The starting design was a 64-residue minibinder modelled against CcmA, a cell shape determination protein from Acetobacter and a member of the bactofilins, a family of bacterial cytoskeletal proteins. Everything said here about structure or binding was computed; none of it was measured in the laboratory.

The target sequence was: MSQSDQKPKKPSIIIGRGSYTPDMVLKAPLAVEIEGVVTNSTIEASDINLHPGGTASGTLTASVVVVEGLLEKAVVKADQIFISDTAEVSDCEIEVPNAEGLQISAIAKLYGKVTFTMPPRKQSAAKA

The starting design was: GVRIEYDKEENEIRIFINNMPPGEEVMAKVYLPDDEKLYLLVIIRKLSSGRLVVEVNYGVEDEQ

Predicted complex (target, then binder):
Amino acid sequence: MSQSDQKPKKPSIIIGRGSYTPDMVLKAPLAVEIEGVVTNSTIEASDINLHPGGTASGTLTASVVVVEGLLEKAVVKADQIFISDTAEVSDCEIEVPNAEGLQISAIAKLYGKVTFTMPPRKQSAAKA
Amino acid sequence: GVRIEYDKEENEIRIFINNMPPGEEVMAKVYLPDDEKLYLLVIIRKLSSGRLVVEVNYGVEDEQ
């Protein structure tokens, strides 16, 4: 008589340090971790984690995106987005469906045009 | 080159890509530990256009 089955542990996909992937399309039902350089690429994953020292540009789509490295010239769409202490973000469009899903470190470095799109709340309402 | 490595101890599929020739394709099946018939299929393909396509999907061994 078998016991209760346990949920299988999912591996992560690591784009290893030293990789250079210009113009890549990556689709995975897993977490994707970026240690190398990924430019002009499209990534669809369950999670996308950009490590310190990694570089990413292009279109990133996931349930959760964590930015600890260099994100530039990117469109990011996710349910939750964490822009961490070590992040450098420039010229990006960042879309999250609600404000609860967006966390930005006070010491993250944002440059150029960085646009955040989220559902309307009573923010900056000019109804005075 | 292109290399796909599965690190069983860390449970990580590492992909290293530098200068993959056009037309080349690399595949790996990674079997999940709790189900001998369930696997992840990793396909890395360099198109003749120079675009790199990486797909990772679940697969199940044929049930005949």
């Amino acid at each position: 008589m078998s016991q209760s089955d346990q949920k299988p542990k999912k591996p992560s996909i690591i784009i290893g340090r030293g990789s250079y992937t210009p113009d890549m399309v990556l689709k995975a039902p897993l977490a994707v971790e970026i240690e190398g350089v990924v430019t002009n690429s499209t990534i669809e994953a369950s999670d996308i984690n950009l490590h310190p020292g990694g570089t990413a540009s292009g279109t990133l789509t996931a349930s959760v995106v964590v930015v600890e490295g260099l994100l530039e010239k990117a469109v990011v769409k996710a349910d939750q987005i964490f822009i961490s202490d070590t992040a450098e973000v420039s010229d990006c469009e960042i879309e999250v469906p609600n404000a609860e899903g967006l966390q930005i470190s006070a010491i993250a470095k944002l440059y150029g045009k960085v646009t955040f799109t989220m559902p309307p709340r009573k923010q900056s309402a000019a109804k005075a | 080159g292109v290399r796909i490595e599965y690190d069983k101890e860390e449970n990580e599929i590492r992909i290293f890509i530098n200068n993959m020739p056009p037309g080349e394709e690399v595949m790996a099946k990674v079997y999940l530990p709790d189900d001998e018939k369930l696997y992840l299929l990793v396909i890395i393909r360099k198109l003749s256009s120079g675009r790199l396509v990486v797909e990772v999907n679940y697969g199940v061994e044929d049930e005949q």

In its modelled pose, the starting design laid two of its strands alongside strands of the target. The first, binder residues N11 to N18, shared backbone hydrogen bonds with the target between S12 and Y20, and its side chains met a largely greasy surface that included the target's P11, I13, I14 and T21. The second, binder residues R51 to Y58, ran beside the target's D23 to K27, where L52 and V54 packed against M24, V54 also met L26, and V56 lay against I13 and A28. Charge played a smaller part: the binder's R14 and R51 formed salt bridges with the target's E35 and D23. At the margin, the binder's L32 and L40 rested on P11, with L32 also touching P8 and L40 touching L30.

The first mutant carried I15K+I17T+L40M. In the starting design, I15 and I17 held the first strand to the target through backbone hydrogen bonds, and I17 also packed on the target's T21; L40 covered P11 and L30. The binder bearing these three substitutions was predicted to underperform the starting design by a wide margin, so the starting design remained the running best. The model could not place the mutant reliably, and no new contacts can be described. A charged lysine and a polar threonine probably suit this greasy strand poorly, though the three changes were not separated.

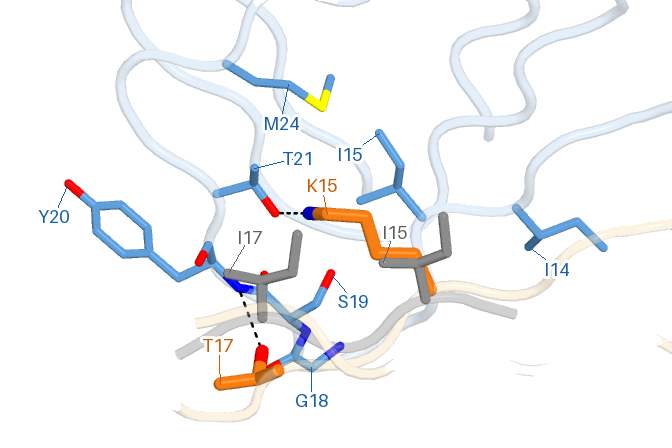
Close-up of I15K and I17T, with the target's I14, I15, S19, Y20 and T21 among the residues drawn; the old side chains are gray, the new ones orange and the target's residues blue. Only one of the repeated predictions is pictured each time, with dashes for its possible hydrogen bonds; the description keeps to bonds found in a majority of the models.

The next mutant was L52R. The binder's L52 packed on the target's T21 and M24 while its backbone paired with D23 and V25. Following L52R, predicted binding to the target was greatly reduced, and the starting design was kept. Here too the modelled pose was unreliable. The likely reason is that a long, charged side chain replaced a greasy one facing M24.

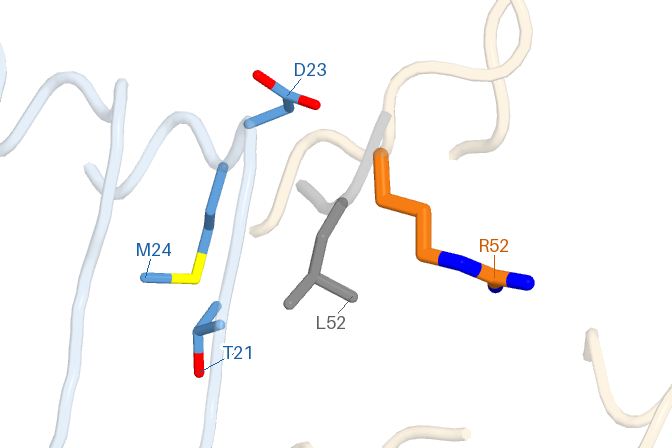
Close-up of L52R beside the target's T21, D23 and M24.

R51T was then made on the starting design. R51 packed on the target's D23 and V25 and formed a salt bridge with D23. With R51T engineered into the binder, the target was expected to find it an essentially unchanged partner, and the starting design stayed in place. The shorter, uncharged threonine made only slight contact with D23 and V25. The salt bridge therefore appeared to add little to the predicted binding.

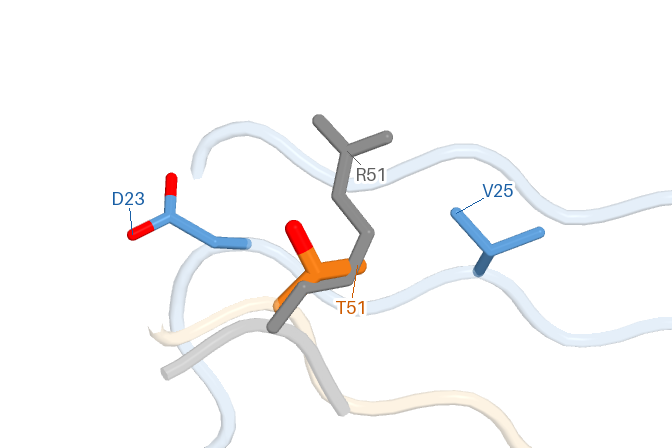
Close-up of R51T beside the target's D23 and V25.

L52F changed the residue that packed on the target's T21 and M24 from leucine to phenylalanine. The substitution was predicted to be unfavorable for binding, and the starting design was retained. The modelled F52 nevertheless kept both packing contacts and the backbone pairing with D23 and V25. The listed contacts do not explain the loss; the larger ring may simply have fitted less comfortably.

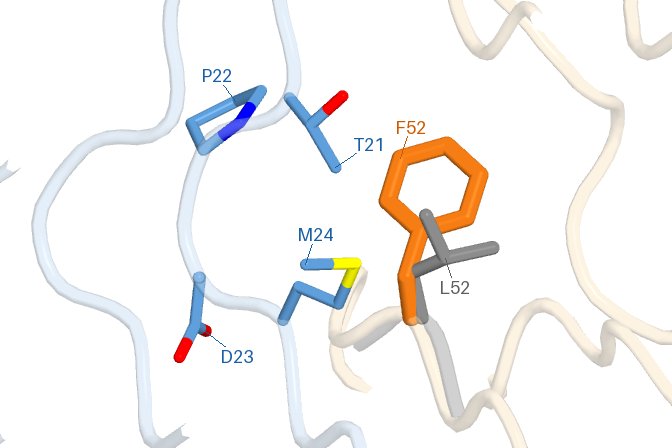
Close-up of L52F beside the target's T21, P22, D23 and M24.

The following mutant combined I13Q+R14L+L40A. The binder's I13 packed on the target's P11 and I13 and paired through its backbone with S12 and I14; R14 packed on I14 and formed a salt bridge with E35; L40 covered P11 and L30. The computed effect of the combination, judged against the running best, was a large reduction, and the starting design was carried on. No dependable pose emerged. Placing a polar glutamine against greasy residues and trimming L40 to alanine are both plausible causes, but the result cannot be assigned to any one change.

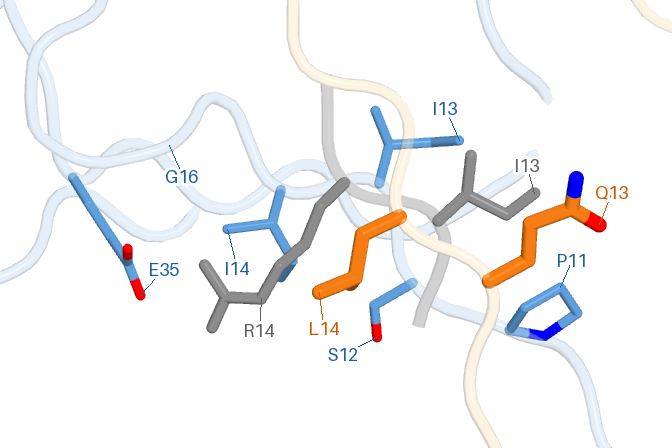
Close-up of I13Q and R14L, laid onto the earlier design's pose, with the target's P11, I13, I14 and E35 among the residues drawn.

R14Y was tested by itself. R14 packed on the target's I14 and reached E35 through a salt bridge. The binder bearing R14Y was predicted to outperform the running best, and it became the new one. Y14 still packed on I14, but the salt bridge to E35 was gone. An aromatic side chain against isoleucine was perhaps worth more here than the charge pair it replaced.

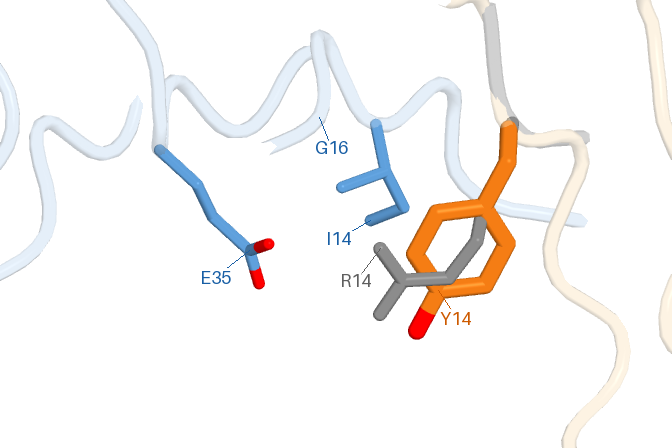
Close-up of R14Y beside the target's I14, G16 and E35.

On this Y14 background, I17Y was introduced. I17 packed on the target's T21, and its backbone bonded to S19 and Y20. Following I17Y, predicted binding was greatly reduced, and the Y14 design remained the running best. The new tyrosine still packed on T21, but the backbone bonds of residue 17 disappeared. Nearby, the binder also lost the backbone bond from I15 to S19, the side-chain bond from N18 to the backbone of G18, and the packing of R51 on D23. The bulkier ring probably disturbed the way the strand lay against the target.

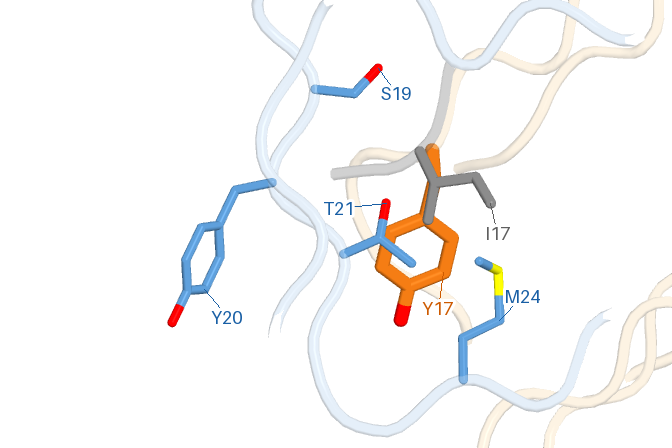
Close-up of I17Y beside the target's S19, Y20, T21 and M24.

I15Y was made on the same running best. There, the binder's I15 packed on the target's I13 and I15, and its backbone bonded to I14, G16 and S19. With I15Y in the binder, the target was expected to find it a much looser partner, so the Y14 design was kept. The model gave no trustworthy placement. Tyrosine, larger than isoleucine and carrying a hydroxyl, was probably a poor match for the space between these two target isoleucines.

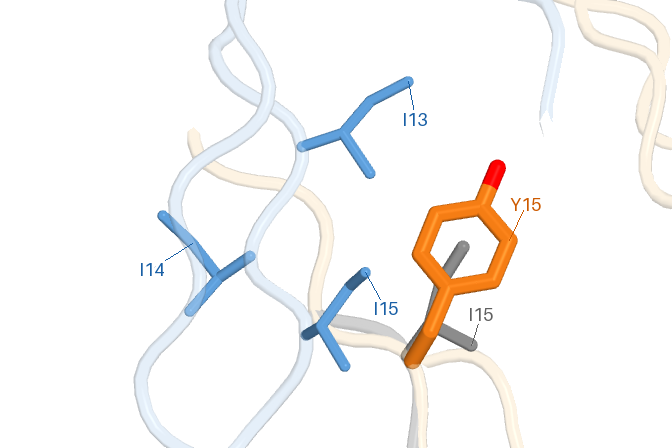
Close-up of I15Y beside the target's I13, I14 and I15.

Y14M exchanged the tyrosine that packed on the target's I14 for methionine. The substitution was predicted to be unfavorable for binding, and Y14 was retained. M14 still packed on I14, and the binder's N11 gained a side-chain hydrogen bond to the backbone of K9. Because the contacts show no loss, the explanation is uncertain, although methionine does lack the aromatic ring.

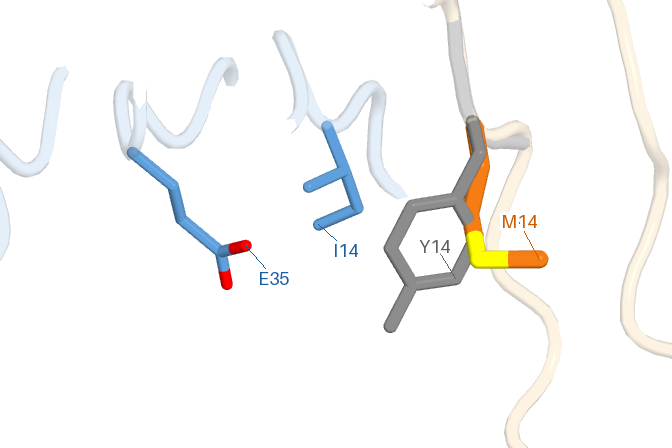
Close-up of Y14M beside the target's I14 and E35.

The next mutant brought together N11D+I15N+V54D. The side chain of N11 bonded to the backbone of the target's K10 and packed on P11; I15 packed on I13 and I15; V54 packed on M24 and L26 while its backbone paired with V25 and K27. The computed effect of these substitutions, judged against the running best, was a large reduction, and the Y14 design stayed ahead. The pose was again unreliable. Polar or charged groups had replaced greasy ones at two packed positions, which is a likely cause, but the separate contributions are unknown.

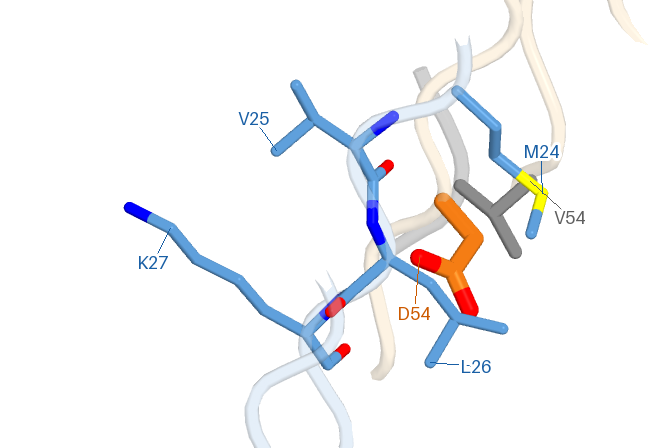
Close-up of V54D, laid onto the earlier design's pose, beside the target's M24, V25, L26 and K27.

L52F was then made on the Y14 background, where L52 packed on the target's T21 and M24. The binder bearing L52F was predicted to underperform the running best by a wide margin, and L52 was kept. The modelled F52 packed on P22 and M24 rather than T21 and M24, with its backbone pairing intact. N11 gained a side-chain bond to the backbone of K9, while the binder's V56 lost its packing on P29. The larger ring may have displaced neighboring contacts.

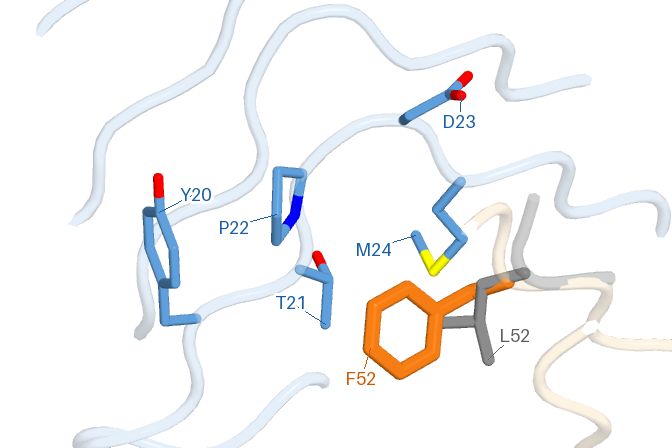
Close-up of L52F on the Y14 background, with the target's T21, P22, D23 and M24 among the residues drawn.

I15L replaced the isoleucine that packed on the target's I13 and I15 and bonded through its backbone to I14, G16 and S19. Following I15L, predicted binding was enhanced, and this mutant became the running best. All the backbone bonds remained, as did the packing on I13, but the contact with the target's I15 was lost. The contacts do not account for the gain. Leucine is equally greasy but differently branched, and may have fitted better.

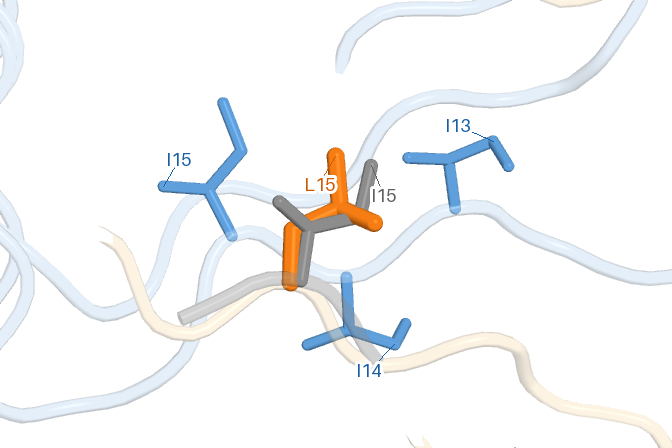
Close-up of I15L beside the target's I13, I14 and I15.

The next mutant, on the L15 background, carried I13V+N18H+L52F. Before the change, the binder's I13 packed on the target's P11 and I13, the side chain of N18 bonded to the backbone of G18, and L52 packed on T21 and M24. With these substitutions, the target was expected to find the binder a tighter partner, and the mutant became the running best. V13 kept its backbone pairing and its contact with the target's I13 but no longer touched P11, which the binder's Y58 now packed against. H18 lost the bond to G18 and made only slight contact there. F52 packed on T21, P22 and M24. Greater aromatic coverage by F52 may have contributed, but the three effects cannot be separated.

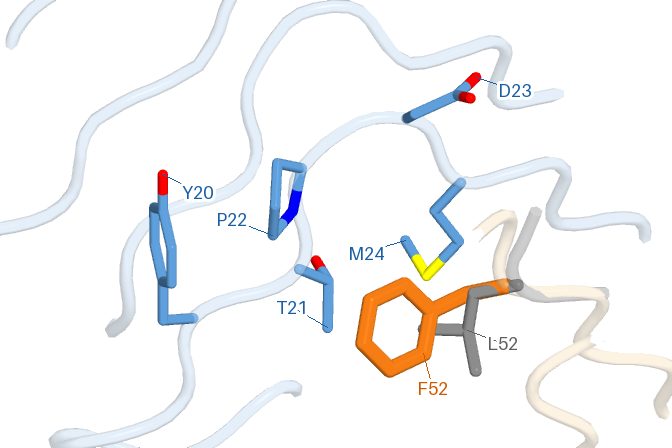
Close-up of L52F from the mutant I13V+N18H+L52F, with the target's T21, P22, D23 and M24 among the residues drawn.

R51E was made on this new background, where R51 packed on the target's D23 and formed a salt bridge with it. The substitution was predicted to be unfavorable for binding, and R51 was retained. E51 came only marginally near D23 and V25, and the binder's Y58 lost its contact with P11. Two negative charges, one on each protein, probably repelled each other.

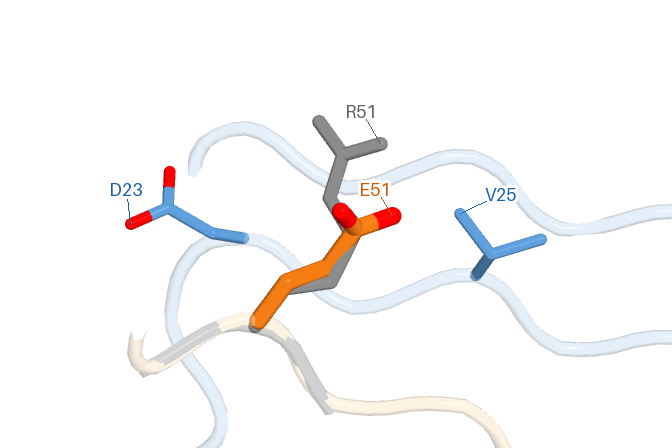
Close-up of R51E beside the target's D23 and V25.

G50Y altered a glycine that lay at the edge of contact with the target's P22. Its computed effect on binding, judged against the running best, was a large reduction, and G50 was kept. Y50 made only marginal contact with P22 and D23. The binder's L15 gained packing on the target's I15, but R51 lost its salt bridge with D23. Since R51T had removed that bridge at little predicted cost, its loss alone seems an insufficient reason; the sheer bulk added in place of glycine may have mattered more.

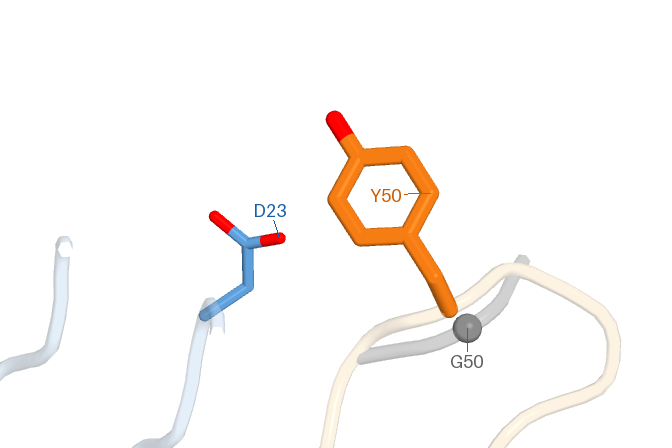
Close-up of G50Y beside the target's D23.

The next mutant combined H18N+R51K+F52I. H18 made only slight contact with the target's G18, R51 held D23 in a salt bridge, and F52 packed on T21, P22 and M24. The binder bearing these substitutions was predicted to perform about like the running best, which was left unchanged. The side chain of N18 bonded to the backbones of G18 and Y20, K51 packed on V25 without a salt bridge, and I52 kept only M24 among its packing partners. Elsewhere, L15 gained contact with the target's I15, the backbone of I17 bonded to T21 instead of Y20, and the binder's E12 no longer sat near the like-charged E33. These gains and losses may have balanced.

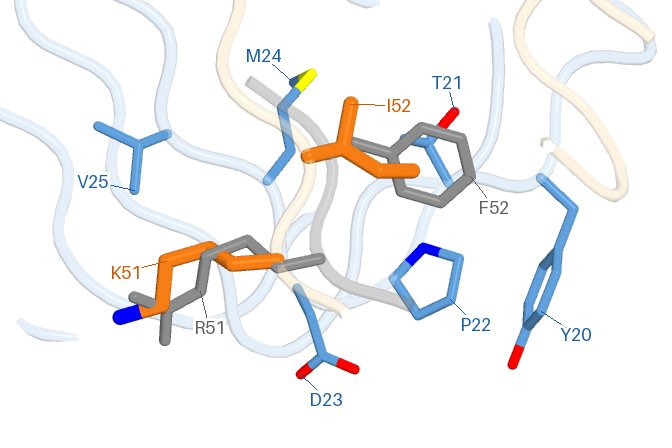
Close-up of F52I and R51K, with the target's T21, P22, D23, M24 and V25 among the residues drawn.

F52Y was examined singly on the same running best, in which F52 packed on the target's T21, P22 and M24. Following F52Y, predicted binding was essentially unaltered, and F52 was retained. Y52 kept its contacts with T21 and M24 and its backbone pairing, but lost P22. The preserved aromatic ring probably explains why the added hydroxyl mattered so little.

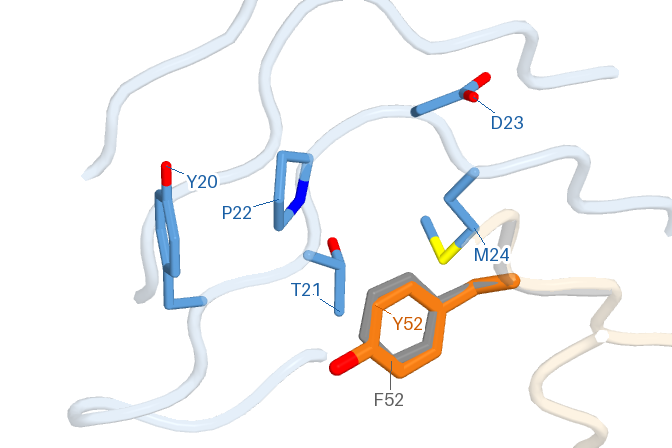
Close-up of F52Y, with the target's T21, P22, D23 and M24 among the residues drawn.

F52I, also made singly, replaced the ring over T21, P22 and M24 with a smaller aliphatic side chain. With F52I in the binder, the target was expected to find it a practically unchanged partner, and F52 stayed. I52 retained T21 and M24 but not P22, while L15 gained packing on the target's I15 and R51 on V25. A greasy side chain of either shape evidently sufficed in the model.

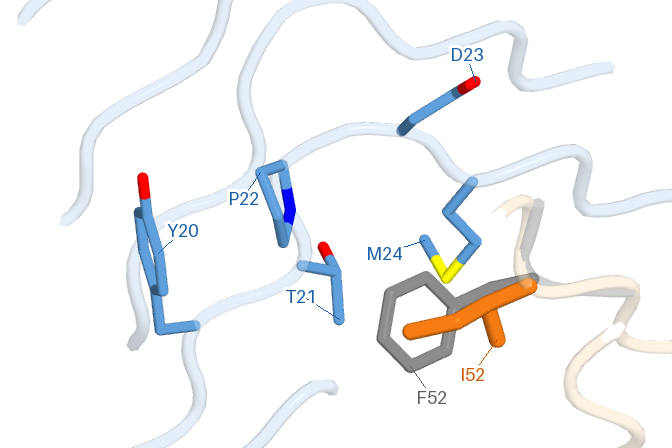
Close-up of F52I, with the target's T21, P22, D23 and M24 among the residues drawn.

The overall best was therefore the mutant that added I13V+N18H+L52F to R14Y and I15L. It was predicted to bind far better than the starting design.

The final sequence was: GVRIEYDKEENEVYLFIHNMPPGEEVMAKVYLPDDEKLYLLVIIRKLSSGRFVVEVNYGVEDEQ

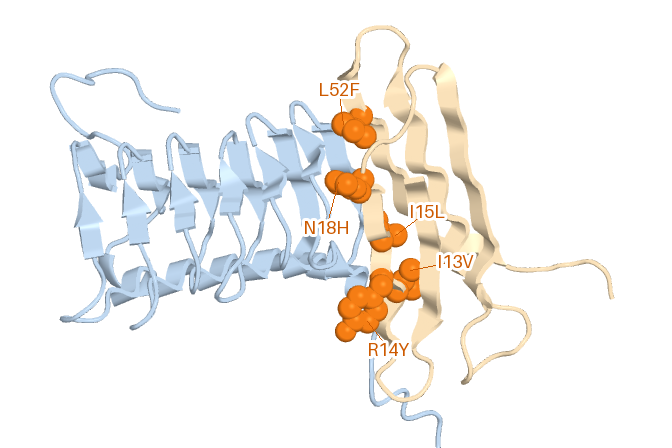
The whole final complex, with the target in pale blue, the binder in pale orange and the side chains that differ from the starting design as orange spheres.

Taken together, the predictions favor a binder that lays two strands along this target and keeps the side chains facing it greasy. On the first strand, position 15 favored leucine over isoleucine and did not accept tyrosine; lysine and asparagine there appeared only in combinations that failed. Position 17 favored isoleucine, since tyrosine cost much of the predicted binding and threonine was tried only in a failed combination. Position 14, above the target's I14, favored tyrosine over both arginine and methionine.

On the second strand, position 52 called for a greasy or aromatic side chain over T21 and M24. Phenylalanine, tyrosine and isoleucine were nearly equivalent in the final background, whereas arginine was strongly disfavored in the starting one. Context mattered, because L52F alone was unfavorable in two earlier backgrounds. Position 51 tolerated the loss of its positive charge but not a negative charge beside the target's D23, and position 50 was best left as glycine.

Other lessons remain tentative. Valine at position 13 and histidine at position 18 arrived in a favorable combination, so their individual worth is unknown. The failures that included changes at N11, L40 and V54 likewise do not isolate those residues, although the greasy contacts of L40 and V54 give reason to preserve them. What the predictions most clearly advise against is charge facing the greasy strand surface, negative charge near D23, and added bulk at positions 15, 17 and 50.